The target is a DUF4242 domain-containing protein from Actinomycetes, possibly just one domain of it.

Target sequence: MYLAIVTLVPGAATPRQPIDEQVLVDVLWTRVTPTDRIEHISTAVSADVIELGFYVHAENRREADRAARSIGDRACGTVPVLREWRPAPGARDQ

Starting nanobody (both chains are numbered sequentially): DVQLQASGGGSVQAGGSLRLSCVASQNILSFLAMGWYRQVPGSQRERVALIGDDNTRYAGSVEGRFTISRDNAKNSIYLQMNNLKPEDSAVYYCRALLTTSYWGQGTQVTVSS

Co-folded model of the target and the binder:
């Protein structure tokens, strides 16, 4: 099992609404599927960053990170309160 | 202001069934998700079942026995509870999720041996 983290950052000049951490966890549960093989979800919300933690039952780190990124992208596309956030441009998966 | 009215609780023997209902004061399509939670005295509320746009989730202890569903025309969600066990005895709450959450009043479920 692997912990994979998706980091969200706010869009430039975009107003941010407060987001309840426990609400966000439960909303995320409605955006994963059984094939994502998620055992646990955690979130940490601050003024400048949202961190989504996914505990993935995957074969390796790379597979877990891809699953978490897919869920993060889906969440930003389908959860209105996250539309003003985007996944951070981080190191690319090689 | 969002109001949620839960109903359908009661007493039943182990192995029995109950169906809970929760009616919202507004169009439930405006919520990010809805769900059922339960609480036994002395414990925190635990998540039982969630329903979003495309899927449902269940606590492991109820999977295969409980089914959450919704009826958009009636602004309602339901929890069908089959093969009830004494461990399922609790106050059941419905919840609607937006930027914060809204809770219904509880409905008591009591399962006797």
């Amino acid at each position: 099992m692997y912990l994979a983290i998706v980091t969200l950052v706010p869009g430039a000049a975009t107003p941010r609404q407060p987001i309840d951490e426990q609400v966000l966890v439960d909303v995320l549960w409605t955006r994963v599927t059984p094939t994502d093989r998620i055992e646990h979800i955690s979130t940490a919300v601050s003024a400048d960053v949202i961190e989504l933690g996914f505990y993935v039952h995957a074969e390796n780190r790379r597979e877990a990170d891809r699953a978490a990124r897919s869920i993060g992208d889906r969440a930003c596309g389908t959860v209105p309160v996250l539309r003003e956030w985007r996944p951070a441009p981080g190191a690319r998966d090689q | 202001d969002v109001q949620l009215q839960a109903s359908g609780g009661g007493s039943v023997q182990a192995g029995g069934s109950l169906r809970l209902s929760c009616v919202a004061s507004q169009n439930i399509l405006s919520f990010l998700a809805m769900g059922w939670y339960r609480q036994v005295p002395g414990s925190q509320r635990e998540r039982v079942a969630l329903i979003g746009d495309d899927n449902t989730r269940y606590a492991g202890s109820v999977e295969g026995r409980f089914t959450i569903s919704r009826d958009n025309a009636k602004n309602s969600i339901y929890l069908q509870m089959n093969n009830l066990k004494p461990e399922d005895s609790a106050v059941y709450y419905c919840r609607a999720l937006l930027t914060t959450s809204y809770w219904g009043q509880g409905t008591q479920v009591t399962v006797s041996s």

Every structure and binding effect here is computed, not measured.

## Mutant 1

The binder's Leu32, in CDR1, rests on the target's Val27 and Pro80 and makes a backbone hydrogen bond to Arg31. Its Gly52, in CDR2, grazes the target's Thr30 and Arg31. In what direction, if any, would L32P with G52V move binding?

Prediction: Downward, so the starting design remains the running best. No reliable pose emerges. Proline may distort CDR1, or valine may strain a backbone suited to glycine.

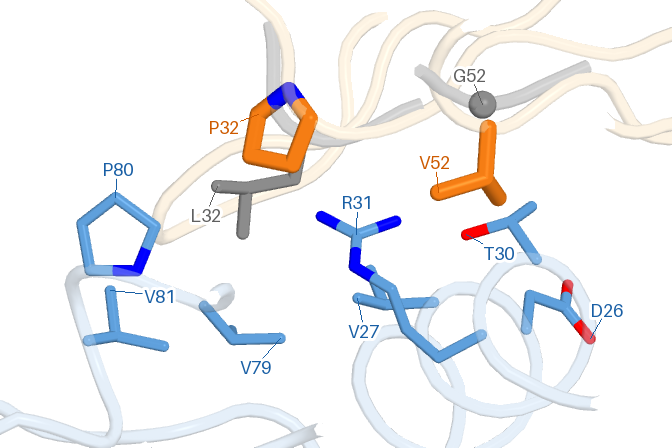
L32P and G52V overlaid on the earlier pose near the target's Val27, Arg31 and Pro80, with old side chains gray, new ones orange and target residues blue. Each close-up shows one of several predicted models, with close polar atoms joined by dashes; the discussion ignores those that don't recur across predictions.

## Mutant 2

The binder's Arg57, in CDR2, lies against the target's Trp29, while Gly52 makes only glancing contact. Does G52L with R57H help or hurt?

Prediction: Neither, and the swaps are not kept. His57 still meets Trp29, Leu52 packs against the target's Thr30 and Arg31, and Leu32 reaches its Val81. However, the binder's Leu32 and Asn55 lose hydrogen bonds, and its Leu97 leaves the target's Asp26. Gains and losses may cancel.

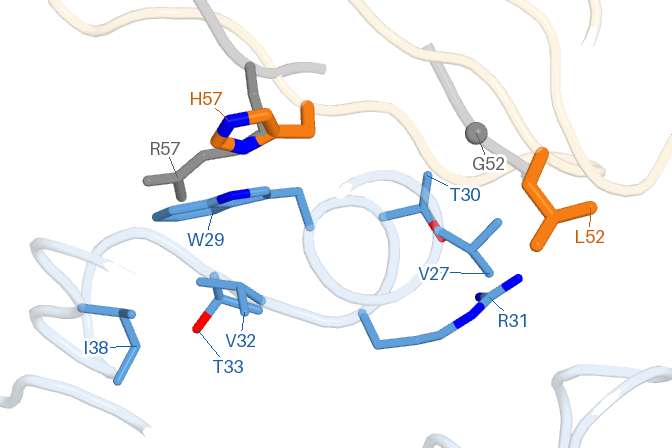
G52L and R57H beside the target's Trp29, Thr30 and Arg31.

## Mutant 3

The binder's Thr99, in CDR3, brushes the target's Gln17 to Asp20 and Val81, much as Gly52 brushes Thr30. Do G52Q and T99L push affinity up or down?

Prediction: Down, and both are discarded. The complex cannot be modelled with confidence. Each swap adds bulk where contact was light, but which one matters is unclear.

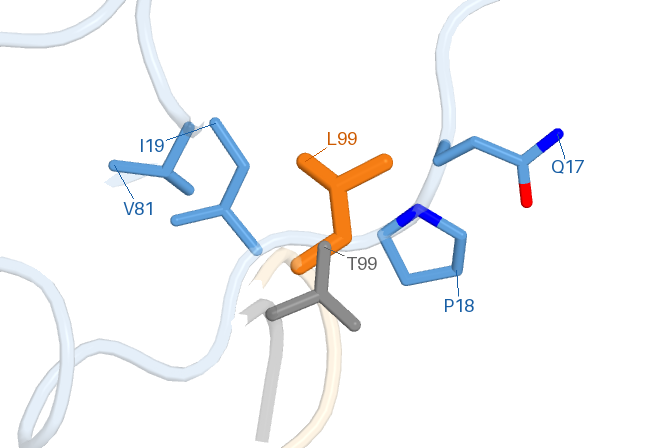
T99L near the target's Gln17, Pro18, Ile19 and Val81.

## Mutant 4

In CDR2, the binder's Ile51 hardly meets the target's Thr30, whereas Asn55 packs against it and hydrogen-bonds to the backbone of Val32. If the binder carried I51H and N55F, would binding get stronger?

Prediction: No, it would weaken, so the running best stands. The pose is uncertain. Phenylalanine's side chain cannot make asparagine's hydrogen bond, and histidine may disturb the loop's base.

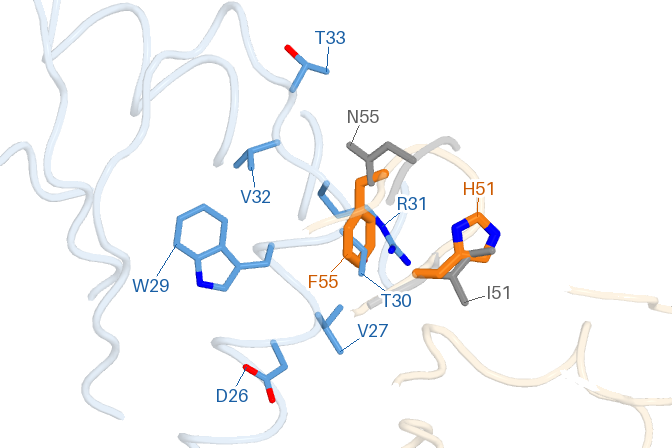
I51H and N55F overlaid on the earlier pose near the target's Thr30 and Val32.

## Mutant 5

The binder's Leu50, in CDR2, sits on the target's Asp26 and Thr30, and Arg57 on its Trp29. Which way, if any, would L50R with R57Y move binding?

Prediction: Downward, and the pair is dropped. No trustworthy pose is found. The binder's Arg47 and Arg95 already form salt bridges with Asp26, so another arginine might crowd positive charges together, though the swaps cannot be separated.

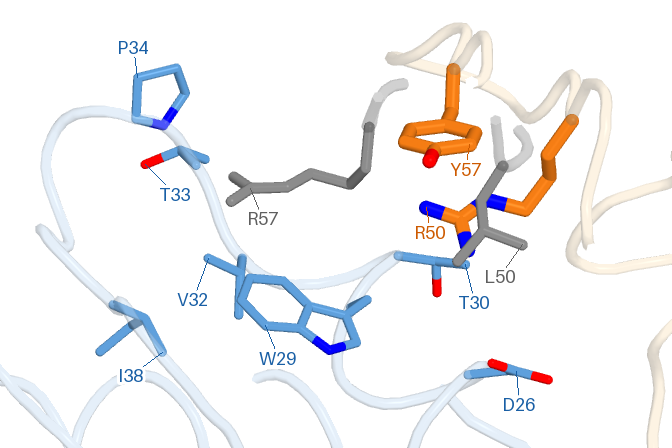
L50R and R57Y near the target's Asp26, Trp29 and Thr30.

## Mutant 6

The binder's Leu97, in CDR3, lies across the target's helix at Val23, Asp26 and Val27, and Asn55 bonds to the target's Val32 backbone. Does N55R with L97I help or hurt?

Prediction: Hurts, so neither is kept. The binder has no convincing placement. Arginine may be too long for Asn55's bond, or isoleucine's earlier branch may fit the helix poorly.

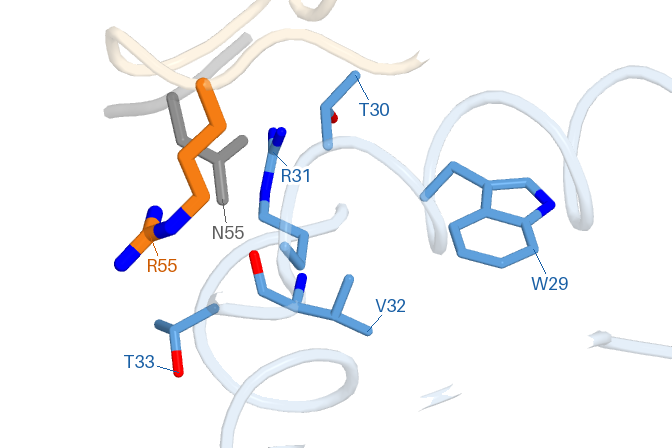
N55R beside the target's Thr30, Arg31 and Val32.

## Mutant 7

Arg57 covers the target's Trp29, and Leu97 its Val23, Asp26 and Val27. Would you expect R57V with L97K to push affinity up or down?

Prediction: Down, leaving the running best unchanged. Again the pose is unreliable. Lysine could pair with Asp26, but placing its charge against the valines may be costly. Val57 may also offer Trp29 too little surface.

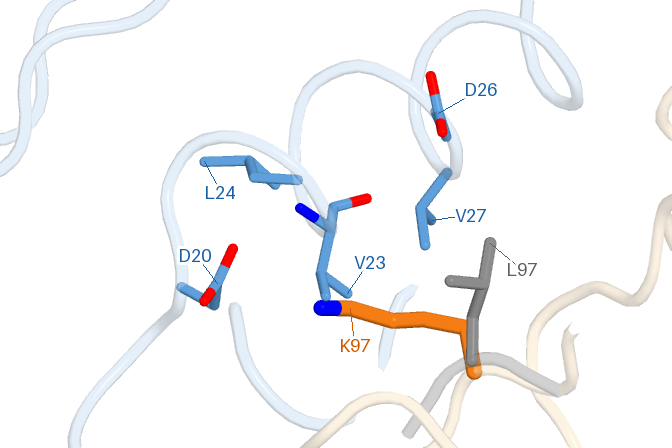
L97K overlaid on the earlier pose by the target's Val23, Asp26 and Val27.

## Mutant 8

The same binder residues change: Arg57 on the target's Trp29 and Leu97 on its helix. With R57K and L97Y, would binding get stronger?

Prediction: Yes, much stronger, and this becomes the running best. Lys57 stays on Trp29. Tyr97 keeps leucine's contacts and adds a hydrogen bond to the target's Asp26. A ring with a hydroxyl plausibly suits this patch of valines beside an acid, although Lys57 may contribute too.

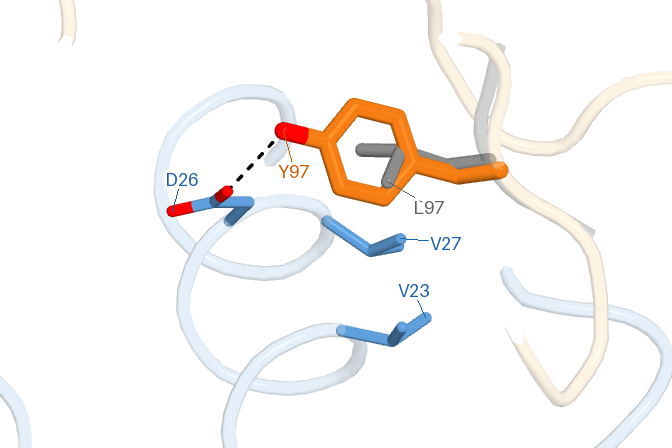
L97Y against the target's Val23, Asp26 and Val27.

## Mutant 9

The binder's Asn55 now packs on the target's Thr30 and bonds to the backbones of Thr30 and Val32, with Gly52 skimming the surface nearby. In what direction, if any, would G52K with N55S move binding?

Prediction: Sharply downward, so Mutant 8 remains the running best. No dependable pose results. Serine may be too short for those bonds, and lysine brings positive charge toward the target's Arg31.

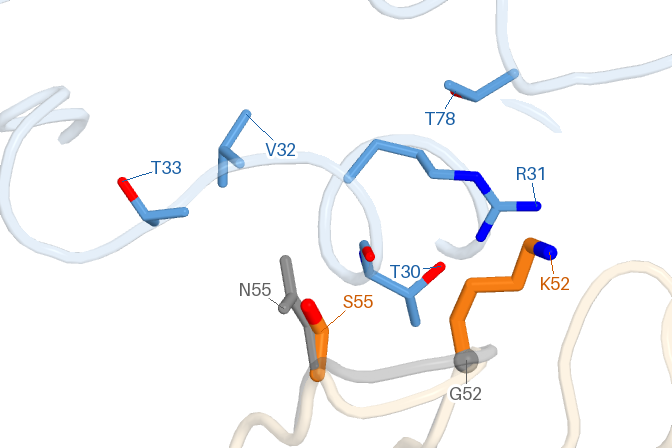
G52K and N55S overlaid on the earlier pose near the target's Thr30, Arg31 and Val32.

## Mutant 10

The binder's Leu32 touches the target's Val27 and Pro80, and Lys57 its Trp29. Does L32M with K57P help or hurt?

Prediction: Helps, giving a new running best. Met32 keeps leucine's contacts and extends to the target's Val81, while Pro57 stays on Trp29. The binder's Asp53 gains a salt bridge to the target's Arg31, and Asp54 packs against Arg31 and bonds backbone to backbone with Thr30. Asn55 gives up its bond to Thr30. Flexible methionine may fill the hydrophobic patch better, and proline may reshape CDR2.

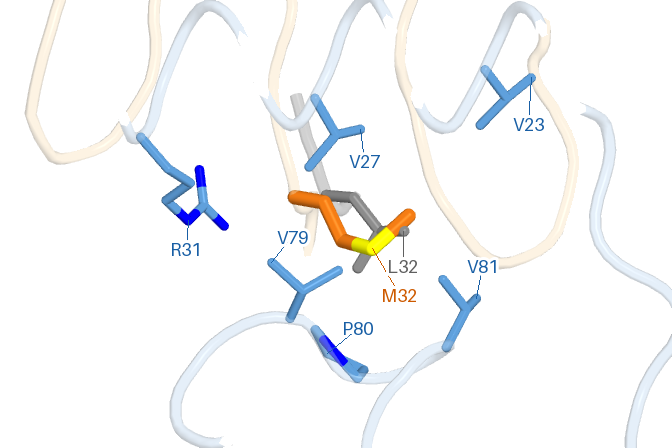
L32M among the target's Val27, Pro80 and Val81.

## Mutant 11

Pro57 rests on the target's Trp29, and Tyr97 covers its helix and bonds to Asp26. Do P57K and Y97L push affinity up or down?

Prediction: Far down, so Mutant 10 holds. Lys57 still meets Trp29, but Leu97 keeps only the target's valines. The binder's Asp53 and Asp54 lose their new contacts. Met32 reaches the target's Val79 and Asn55 regains its bond to Thr30, apparently too little to compensate.

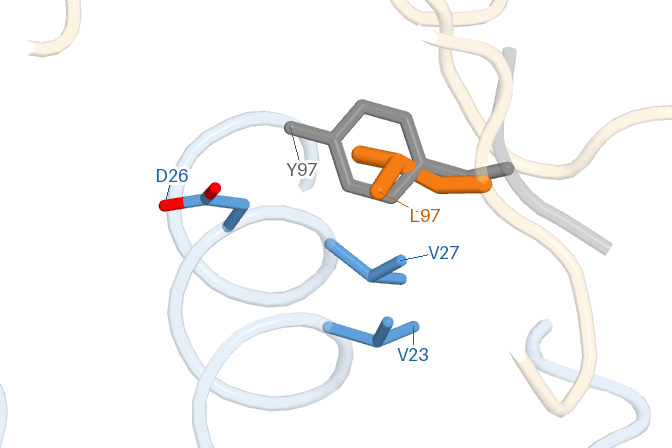
Y97L facing the target's Val23, Asp26 and Val27.

## Mutant 12

Gly52 lightly touches the target's Thr30 and Arg31, and Tyr97 bonds to its Asp26. If the binder carried G52K and Y97L, would binding get stronger?

Prediction: No, it would weaken greatly, and the mutant is set aside. Its pose is unresolved. Leucine lacks the hydroxyl for Asp26, and Arg31 may repel lysine.

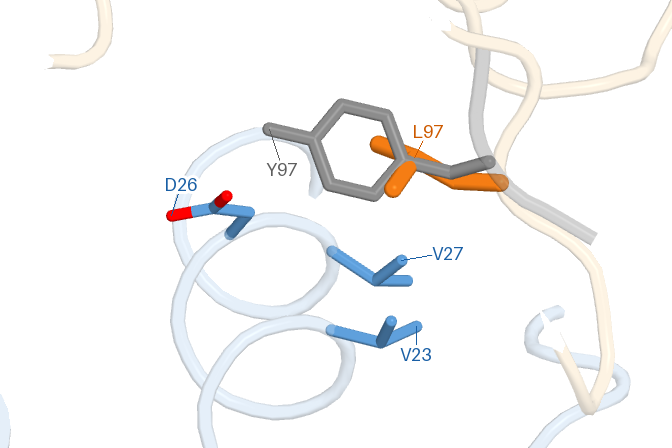
Y97L near the target's Val23, Asp26 and Val27.

## Mutant 13

Met32 spans the target's Val27, Pro80 and Val81, and Gly52 grazes its Thr30 and Arg31. Which way, if any, would M32L with G52K move binding?

Prediction: Downward, so both are dropped. Leu32 no longer reaches Val81, and Lys52 packs on Thr30. The binder's Asn55 regains its bond to Thr30, but Asp53 and Asp54 lose hold of the target. Lysine can evidently fit, though perhaps at the expense of its neighbours' contacts.

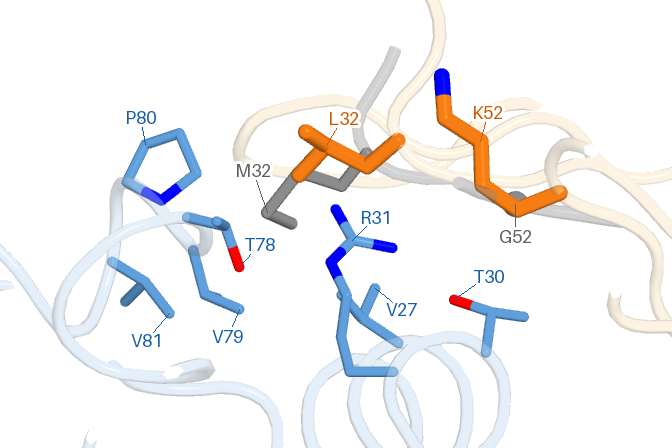
M32L and G52K near the target's Val27, Thr30, Arg31 and Pro80.

## Mutant 14

Met32 reaches the target's Val81, and Tyr97 bonds to its Asp26. Does M32L with Y97L help or hurt?

Prediction: Hurts badly, and Mutant 10 stays the running best. Both leucines still pack, but the bond to Asp26 disappears, and the binder's positions 32 and 99 both lose Val81. The drop exceeds that of Mutant 13, which also has Leu32, hinting that Tyr97 matters considerably.

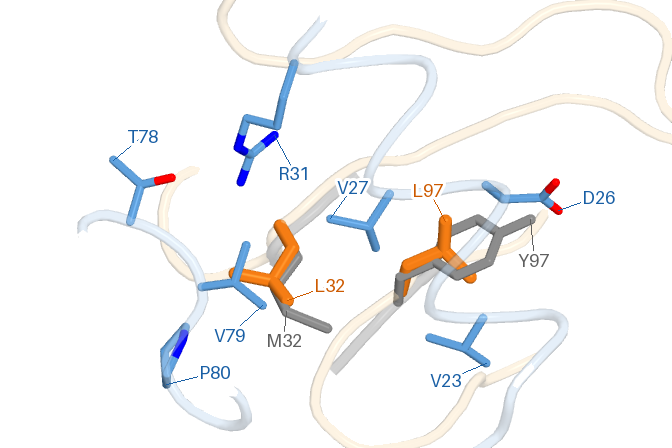
M32L and Y97L by the target's Val23, Asp26, Val27 and Pro80.

## Mutant 15

The binder's Asp54, in CDR2, packs on the target's Arg31 and shares a backbone hydrogen bond with Thr30. Pro57 sits on the target's Trp29. What is your view: do D54H and P57Y push affinity up or down?

Prediction: Up, making this the running best. Tyr57 packs on Trp29, while His54 has no lasting target contact. The binder also loses Asp53's salt bridge, Leu50's contact with Thr30 and a bond from Asn55 to the Trp29 backbone. These contacts do not explain the gain, though aromatic packing on tryptophan might contribute. Tyr57's presence here suggests that L50R was the trouble in Mutant 5.

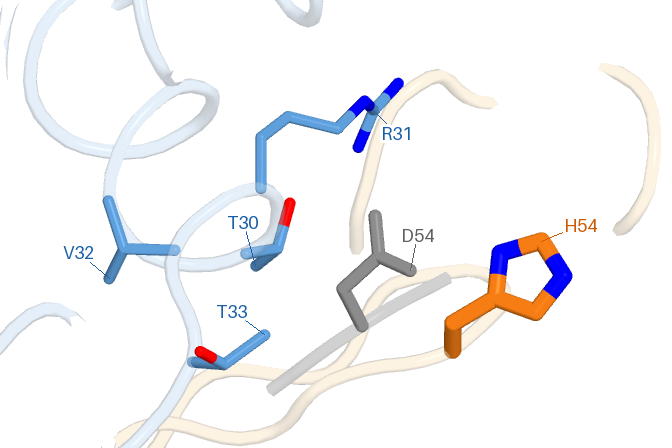
D54H near the target's Thr30, Arg31 and Val32.

## Mutant 16

Gly52 now skims only the target's Thr30, and Tyr97 still bonds to its Asp26. In this background, would G52K with Y97L make binding stronger?

Prediction: No, much weaker, so the swaps are discarded. As in Mutant 12, no credible pose emerges. The changes to CDR2 apparently cannot offset adding lysine and removing tyrosine together.

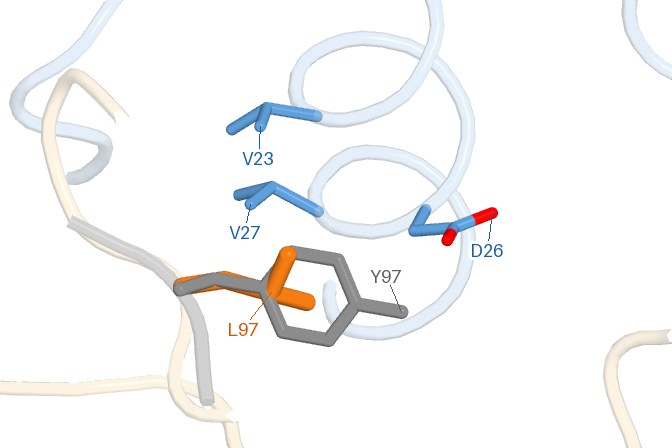
Y97L beside the target's Val23, Asp26 and Val27.

## Mutant 17

Gly52 sits at the edge of the target's Thr30, and Tyr57 against its Trp29. In what direction, if any, would G52K with Y57K move binding?

Prediction: Steeply downward, and the running best stands. Lys52 packs on Thr30 and Lys57 on Trp29, but the binder's Asn55 loses its bond to the target's Val32 backbone. That loss, the missing ring or the added positive charge could each contribute.

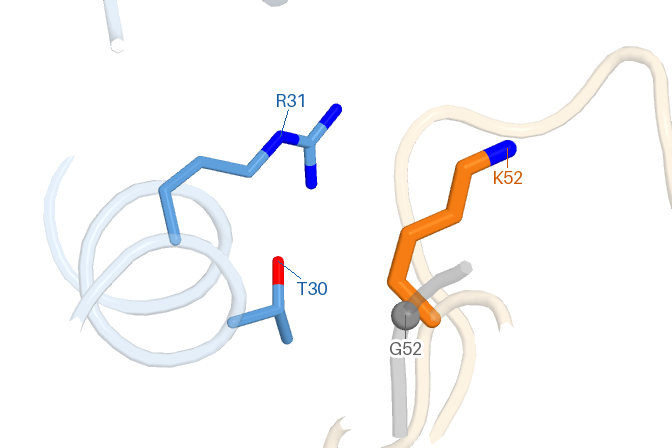
G52K next to the target's Thr30 and Arg31.

## What the target wants

The overall best is Mutant 15, carrying L32M, D54H, R57Y and L97Y relative to the start. It is predicted to bind far better, with a confidently modelled interface.

Final sequence: DVQLQASGGGSVQAGGSLRLSCVASQNILSFMAMGWYRQVPGSQRERVALIGDHNTYYAGSVEGRFTISRDNAKNSIYLQMNNLKPEDSAVYYCRAYLTTSYWGQGTQVTVSS

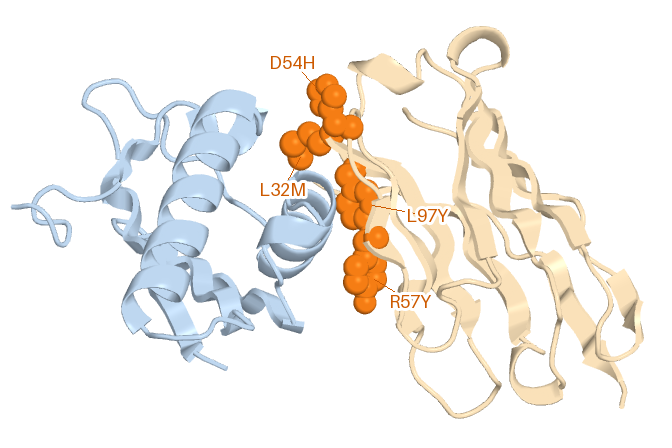
The final complex, with the target pale blue, the binder pale orange and side chains that differ from the start as orange spheres.

The predictions favor surrounding the target's Asp26 with polar partners: salt bridges from the binder's Arg47 and Arg95, and hydrogen bonds from Tyr37 and Tyr97. Of these, only position 97 is varied. Tyrosine there also covers the target's Val23 and Val27, and every return to leucine accompanies a large predicted loss.

They also favor flexible, hydrophobic methionine at binder position 32 for the target's Val27, Pro80 and Val81, and asparagine at 55 for its Thr30 and Val32 backbone. Several side chains at 57 reach the target's Trp29, with tyrosine in the best design. The binder's Ala33, Leu50 and Thr99 complete the packing, while a salt bridge to the target's Arg31 appears dispensable.

Since swaps always come in pairs, individual effects remain inferences. With that caution, the predictions favor keeping glycine at 52, where leucine seems tolerated, and avoiding proline at 32, arginine at 50, replacements for Asn55, isoleucine or lysine at 97, and especially lysine at 52.